# Mutations in a nanobody modelled against an Aerococcus thioredoxin

The target was the thiol reductase thioredoxin from Aerococcus: MAYSESEFNEAVEKLNWVNAKDLLSNLDSKEESLVFVGRPTCPYCRKFLPKLIEIIESDDLEIAYLDSTATAESVAIQEFREQAQVATVPALVRIGGEKRLENLGVDSSDSIESIREKIAQ

The starting binder was a nanobody (VHH) of 122 residues: EVQLVESGGRLVRTGGSLRLSCAASGFTSSKLQRGWFRQAPGKEREVVAAINGILGTTWHADSVKGRFTISRDNAKNTVYLQMNSLKPEDTAVYYCAAGRRDTTLEEYYDYWGQGTQVTVSS

Structure prediction before any mutation:
Amino acid sequence: MAYSESEFNEAVEKLNWVNAKDLLSNLDSKEESLVFVGRPTCPYCRKFLPKLIEIIESDDLEIAYLDSTATAESVAIQEFREQAQVATVPALVRIGGEKRLENLGVDSSDSIESIREKIAQ
Amino acid sequence: EVQLVESGGRLVRTGGSLRLSCAASGFTSSKLQRGWFRQAPGKEREVVAAINGILGTTWHADSVKGRFTISRDNAKNTVYLQMNSLKPEDTAVYYCAAGRRDTTLEEYYDYWGQGTQVTVSS
Repeated sequence: MAYSESEFNEAVEKLNWVNAKDLLSNLDSKEESLVFVGRPTCPYCRKFLPKLIEIIESDDLEIAYLDSTATAESVAIQEFREQAQVATVPALVRIGGEKRLENLGVDSSDSIESIREKIAQ
Repeated sequence: EVQLVESGGRLVRTGGSLRLSCAASGFTSSKLQRGWFRQAPGKEREVVAAINGILGTTWHADSVKGRFTISRDNAKNTVYLQMNSLKPEDTAVYYCAAGRRDTTLEEYYDYWGQGTQVTVSS
């Protein structure tokens, strides 16, 4: 079931937030980080997030949140999305490690198991 | 429940250096946003420095840039504030804080220490 905007907002408040400028400056980190890119006004993000939350809780994963609508950061968000090839949201992006920056290519219609497979690759 | 404990505040001469520590304990991972705030006599509390828990990136207020440095030790779940070239106007109670938002706005920090006094004498 897709989240309402209110349910989406409640869910992301339980995640640790990041900003785009700092993401771009951390591509050389040895540690990988996973980042969910989305916004509450996107119906596809509201369809995707419940599935992602289930994975986070069941697999004990740490996934950060980048709010794609943060107006104070609009230039940096555009730059990050261009470099990460995030044409649409929702997106999961891997930062750091050997690949430095990788869009996992998730889709709001992906099953939970499909999302898990993309995270594990 | 997250608990934050500051230490290291004391009396220092103008031009001196001091390092504050903030140890965290509880359920919360080392990934929380951490910040240092200060409140001087007769003034409102202000943000001094912050560090993002996911990325480790830092922010410093213009009034302390080049003099203060926030850092962290994830193994100890501890953040530090290295304070160099101290001035009398740096005299304040220093608080560490933690939250989930990548921000310098104090209303988004849910956890606060009790504060440690830093006094910079002439």

Every structure and binding effect described here was predicted by computation rather than measured. Numbering runs sequentially along each chain, without an antibody numbering scheme.

The site centred on a target loop, L15 to N19, flanked by helical residues E13 and K14 on one side and D22, L23, S25 and N26 on the other. Strand residues S33 and A64 and loop residue E62 completed it. The nanobody's CDR3 lay along target E13 to N19, its CDR2 covered the area around target V18, and its CDR1 reached target N16.

## Round 1: L to D at position 55

Binder L55, in CDR2, rested against target V18, D22, L23 and N26. With aspartate there, computed binding went down, and the complex could not be modelled reliably. The mutation probably removed hydrophobic cover from V18 and L23 while placing a negative charge beside D22.

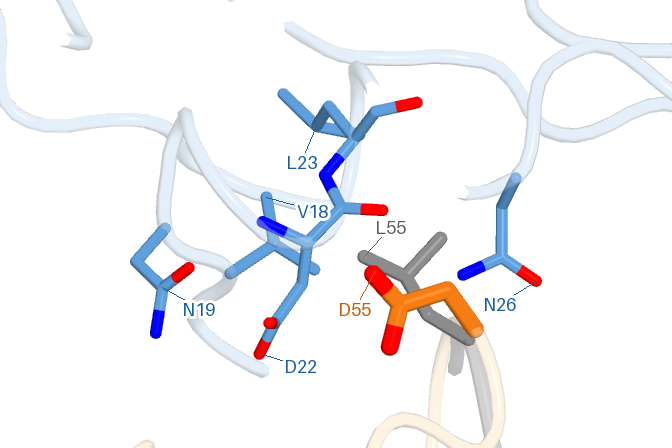
L to D at position 55, overlaid on the earlier pose, with the old side chain gray, the new one orange and target V18, N19, D22, L23 and N26 blue. Each close-up shows one of several predicted models, with close polar atoms joined by dashes; the text follows the consensus of the predictions, so the two can differ.

## Round 2: N to L at position 52

N52, also in CDR2, hydrogen-bonded to the backbone of target W17. Leucine lowered computed binding and left the nanobody's placement uncertain. Its side chain is similar in size but cannot hydrogen-bond, so it likely left a target backbone group without a partner.

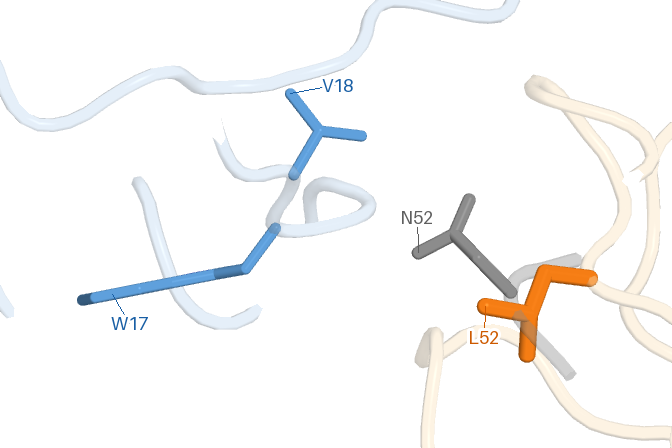
N to L at position 52, beside target W17 and V18.

## Round 3: R to F at position 101

In CDR3, R101 formed a salt bridge with target E13 and lay against W17. Computed binding fell with phenylalanine. No dependable pose emerged, but a ring cannot pair with glutamate as arginine does, which suggested that the charge mattered.

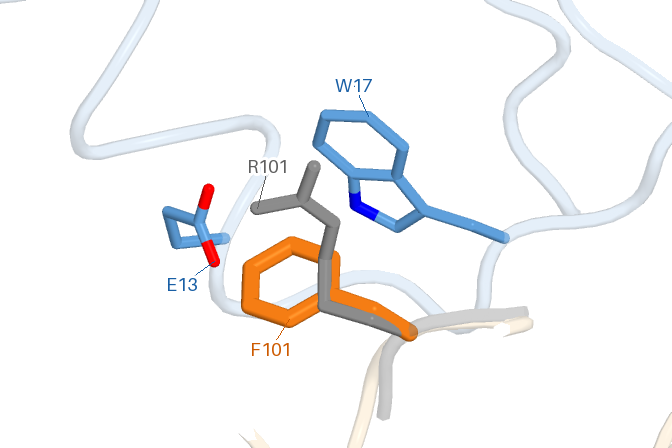
R to F at position 101, overlaid on the earlier pose, with target E13 and W17.

## Round 4: R to P at position 100

R100 of CDR3 touched target K14, hydrogen-bonded to the K14 backbone and to N16, and made a main-chain hydrogen bond with the W17 backbone. Proline sent computed binding down, with no trustworthy structure to inspect. Lacking both an amide hydrogen and a polar side chain, and restricting the loop's shape, it plausibly disrupted this network.

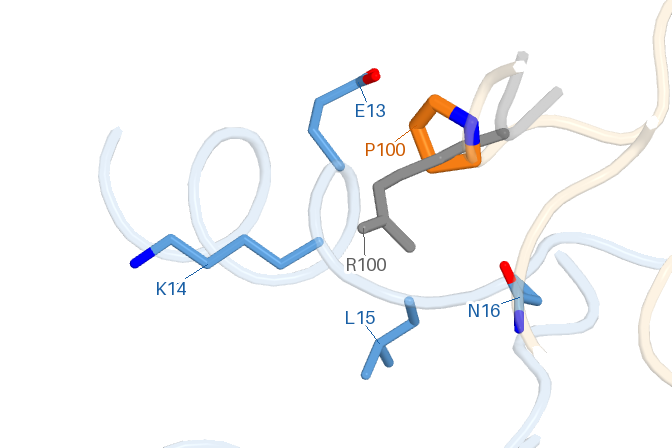
R to P at position 100, with target E13, K14, L15 and N16.

## Round 5: R to H at position 100

The same arginine, bonded to target K14, N16 and W17, was next replaced by histidine. Computed binding rose sharply, and this variant became the working design. H100 preserved the hydrogen bonds and added packing against target L15, although binder D102 lost its contact with target V18. A compact polar ring may have fitted this stretch better than a long, flexible chain.

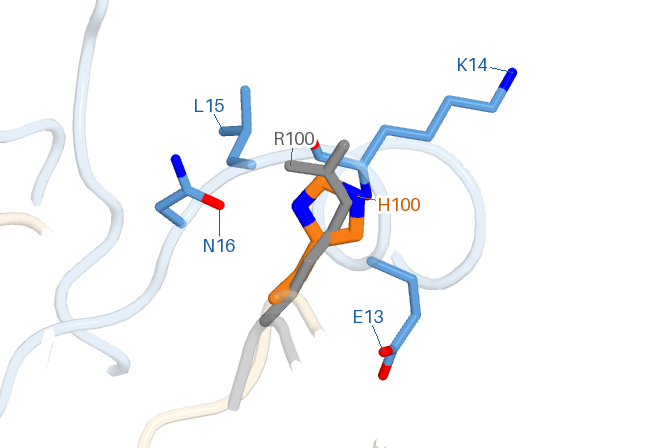
R to H at position 100, with target E13, K14, L15 and N16.

## Round 6: D to I at position 102

D102 in CDR3 now touched target W17 and hydrogen-bonded to N19, close to the like charge of D22. Isoleucine brought a large drop in computed binding, and the model settled on no convincing arrangement. Losing the bond to N19 may have outweighed any relief from charge repulsion.

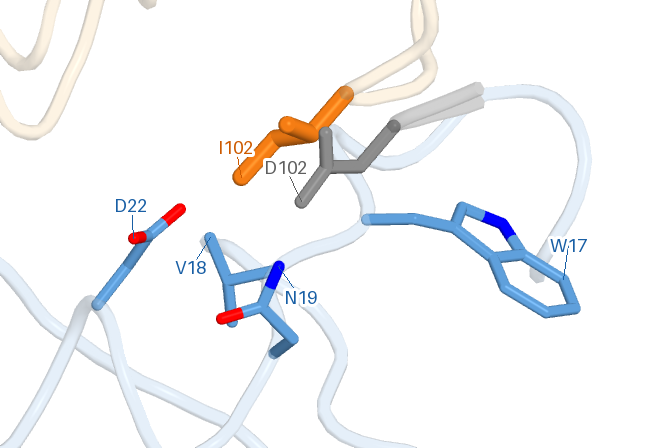
D to I at position 102, near target W17, V18, N19 and D22.

## Round 7: L to N at position 55

Binder L55, still against target V18, D22, L23 and N26, was changed to asparagine. Computed binding went far down, leaving no reliable pose. Since neutral asparagine and charged aspartate both did poorly, the loss of hydrophobic surface was the simplest shared explanation.

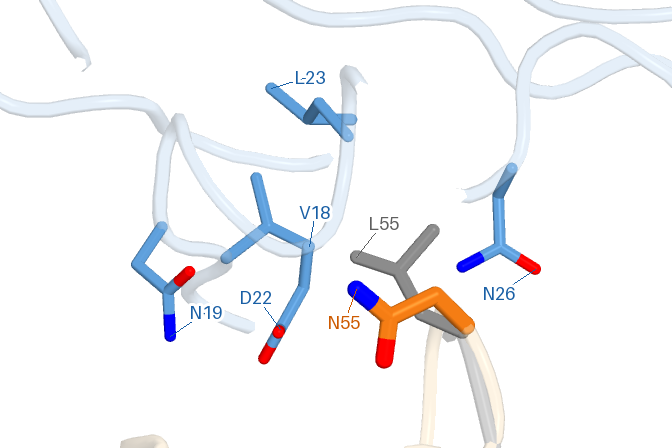
L to N at position 55, overlaid on the earlier pose, with target V18, N19, D22, L23 and N26.

## Round 8: D to V at position 102

Valine replaced binder D102, the partner of target W17 and N19. Computed binding fell steeply, and the new contacts could not be assigned with confidence. Like isoleucine, valine is nonpolar and branched near the backbone, so either lost hydrogen bonding or an altered loop shape could have been responsible.

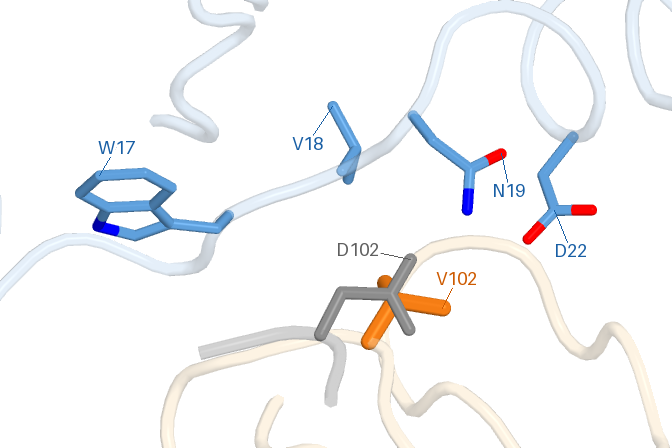
D to V at position 102, near target W17, V18, N19 and D22.

## Round 9: I to V at position 54

I54 in CDR2 sat against target N16, V18, E62 and A64. Shortening it to valine raised computed binding, and the mutation joined H100 in the working design. V54 touched only the hydrophobic V18 and A64. It perhaps fitted that patch without pressing a nonpolar group against the polar neighbours.

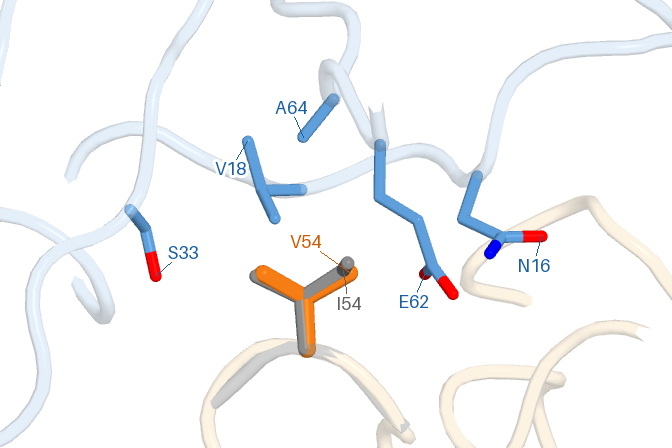
I to V at position 54, among target N16, V18, S33, E62 and A64.

## Round 10: K to F at position 31

Binder K31, in CDR1, hydrogen-bonded through its backbone to target N16 and, in this design, formed a salt bridge with target E31. With phenylalanine, computed binding dropped a long way. F31 made neither interaction and simply leaned on target E62. An acidic neighbourhood probably suited lysine better, though the salt bridge did not appear in every model containing K31.

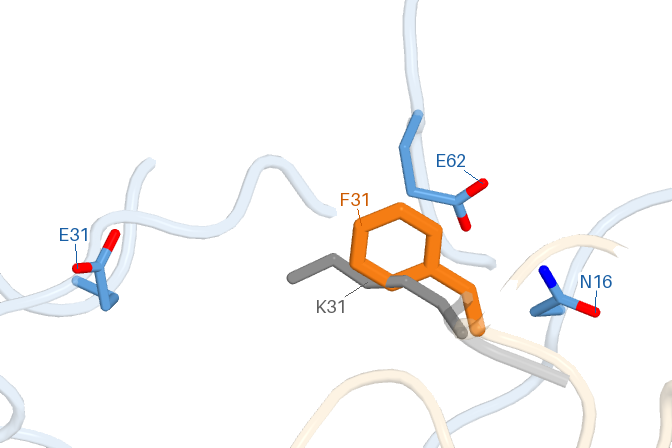
K to F at binder position 31, with target N16, E31 and E62.

## Round 11: L to Y at position 32

L32 of CDR1 only grazed target N16. Substituting tyrosine drove computed binding far down. Y32 had just as little contact, but binder K31 lost its backbone hydrogen bond to N16, suggesting that the larger ring acted indirectly by shifting the loop.

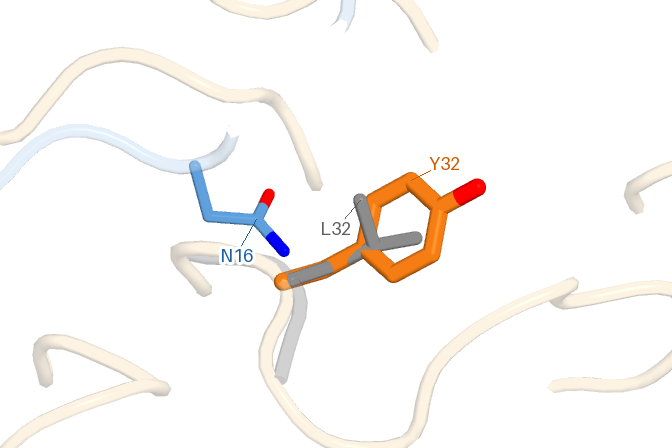
L to Y at position 32, near target N16.

## Round 12: H to R at position 100

Binder H100 now lay against target E13, K14 and L15 and hydrogen-bonded to N16 and W17. When arginine was restored, computed binding went down. R100 kept those bonds, added another to the K14 backbone, and touched K14 and L15 but not E13. Because arginine also reached L15 here, histidine's advantage more likely came from its overall fit than from that contact alone.

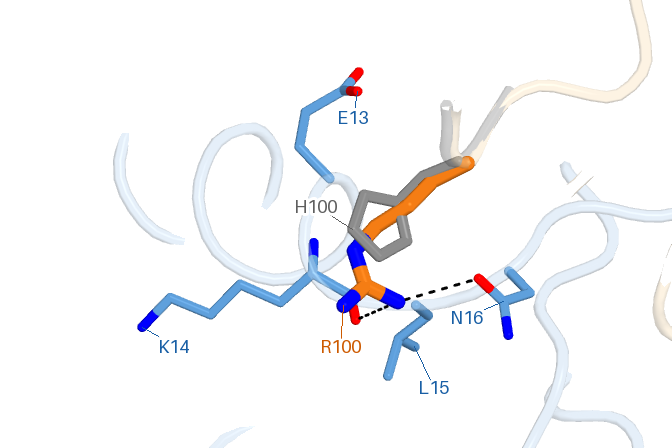
H to R at position 100, with target E13, K14, L15 and N16.

## Round 13: V to Q at position 54

Binder V54, seated on target V18 and A64, became glutamine. The result was a large fall in computed binding. Q54 retained the packing and gained a hydrogen bond to target S33, so the contacts did not explain the loss. One possibility was the cost of crowding a longer, polar side chain onto a small hydrophobic patch.

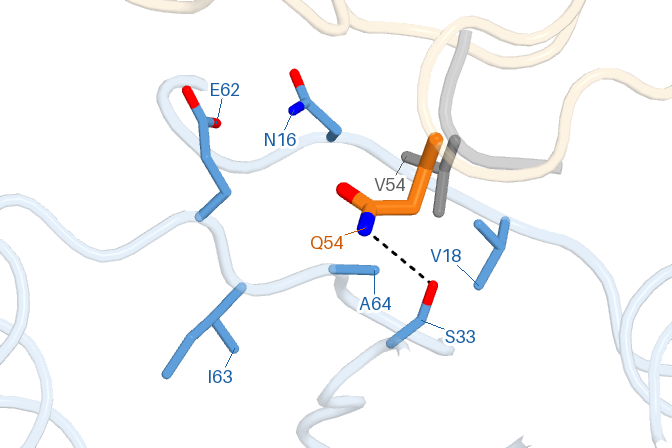
V to Q at position 54, among target N16, V18, S33, E62, I63 and A64.

## Round 14: L to N at position 32

Asparagine took the place of binder L32, which scarcely reached target N16. Computed binding stayed about level, and the working design kept leucine. N32 was equally peripheral. Taken with the tyrosine result, this suggested that the position tolerated polarity more readily than bulk.

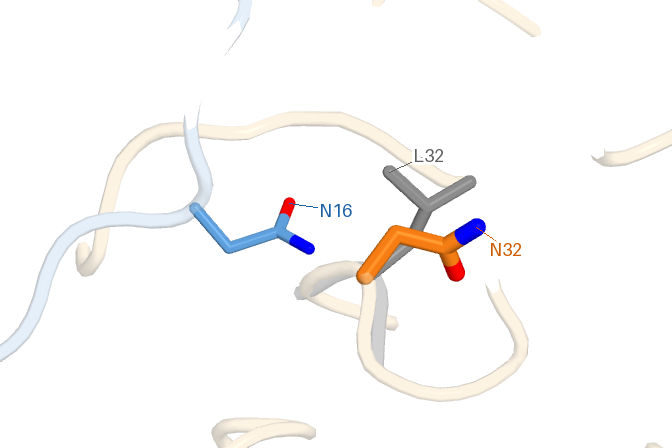
L to N at position 32, near target N16.

## Round 15: T to I at position 57

T57 in CDR2 both touched and hydrogen-bonded to target D22. Computed binding declined sharply with isoleucine. I57 contacted D22 and N26 but lacked the hydrogen bond, probably a poor exchange on this polar helix face.

The wider interface shifted too. Binder V54 and L55 gained backbone hydrogen bonds to target S33 and N26, respectively, and binder D102 met target V18. Meanwhile, binder K31, N52 and H100 lost their respective links to target E31, W17 and E13.

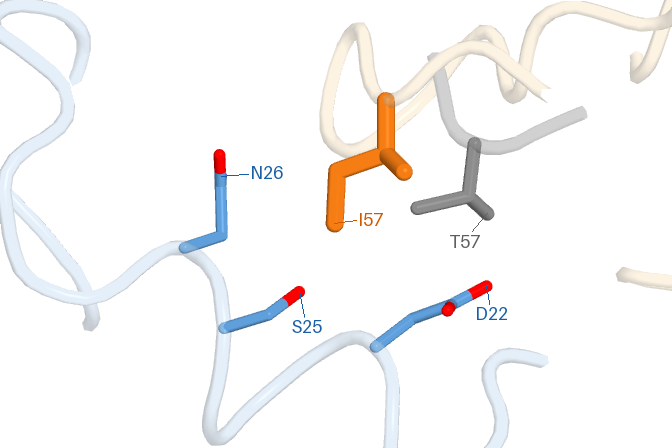
T to I at position 57, facing target D22, S25 and N26.

## Round 16: H to N at position 100

Binder H100, which covered target E13 to L15 and bonded to N16 and W17, was mutated to asparagine. Computed binding decreased. N100 kept the main-chain bond to W17 and hydrogen-bonded to the E13 and L15 backbones, but gave up the packing and the N16 bond. It was likely too small to stand in for the ring.

Elsewhere, binder V54, L55 and D102 gained interactions with target N16, N26 and W17, respectively, while binder K31 lost its salt bridge and N52 its bond to target W17.

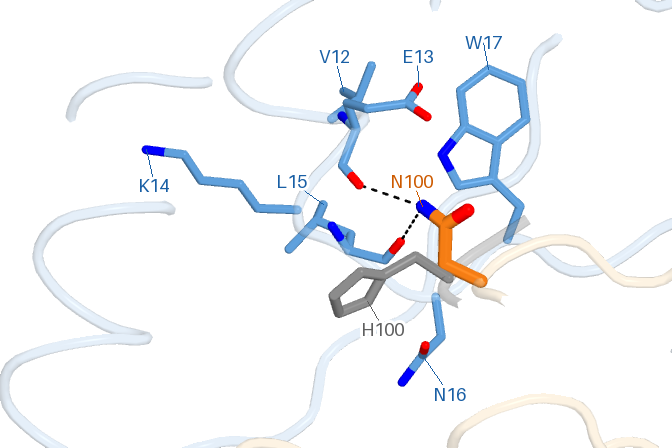
H to N at position 100, alongside target V12 through W17.

## Round 17: T to N at position 57

Binder T57, hydrogen-bonded to target D22, was replaced by asparagine. Computed binding went up, and the mutation was kept. N57 held on to D22 and extended its hydrogen bonding to target S25 and N26. Its amide, which reaches farther than threonine's hydroxyl and has separate donor and acceptor groups, seemed well matched to this polar surface.

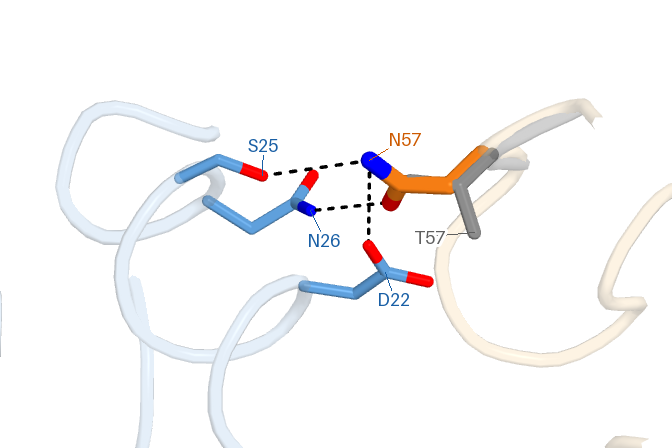
T to N at position 57, facing target D22, S25 and N26.

## The final design and what the predictions favor

The best design overall combined R to H at position 100, I to V at position 54 and T to N at position 57: EVQLVESGGRLVRTGGSLRLSCAASGFTSSKLQRGWFRQAPGKEREVVAAINGVLGNTWHADSVKGRFTISRDNAKNTVYLQMNSLKPEDTAVYYCAAGHRDTTLEEYYDYWGQGTQVTVSS

Its computed binding was far above that of the start, and its interface was modelled with confidence.

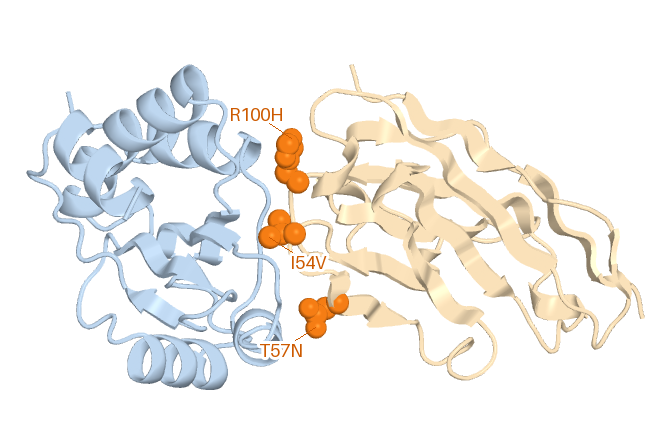
The final complex, with the target pale blue, the binder pale orange and the side chains that differ from the start as orange spheres.

In CDR2, the predictions favor hydrophobic side chains around target V18, namely a small valine at binder position 54 and leucine at 55. On either side they favor asparagines, with binder N52 bonding to the backbone of target W17 and binder N57 to target D22, S25 and N26. In CDR3 they favor histidine at 100 along target E13 to W17, arginine at 101 opposite target E13, and aspartate at 102 for target N19, despite the nearby D22. In CDR1 they favor lysine at 31, with its backbone bonded to target N16, and a residue of modest size at 32.

The predictions argue against polar side chains at binder positions 54 and 55, hydrophobic replacements at 31, 52, 57, 101 and 102, proline at 100, and a bulky ring at 32. They favor added hydrogen bonds on the target's polar helix face, but not at the expense of the fit on its hydrophobic patch.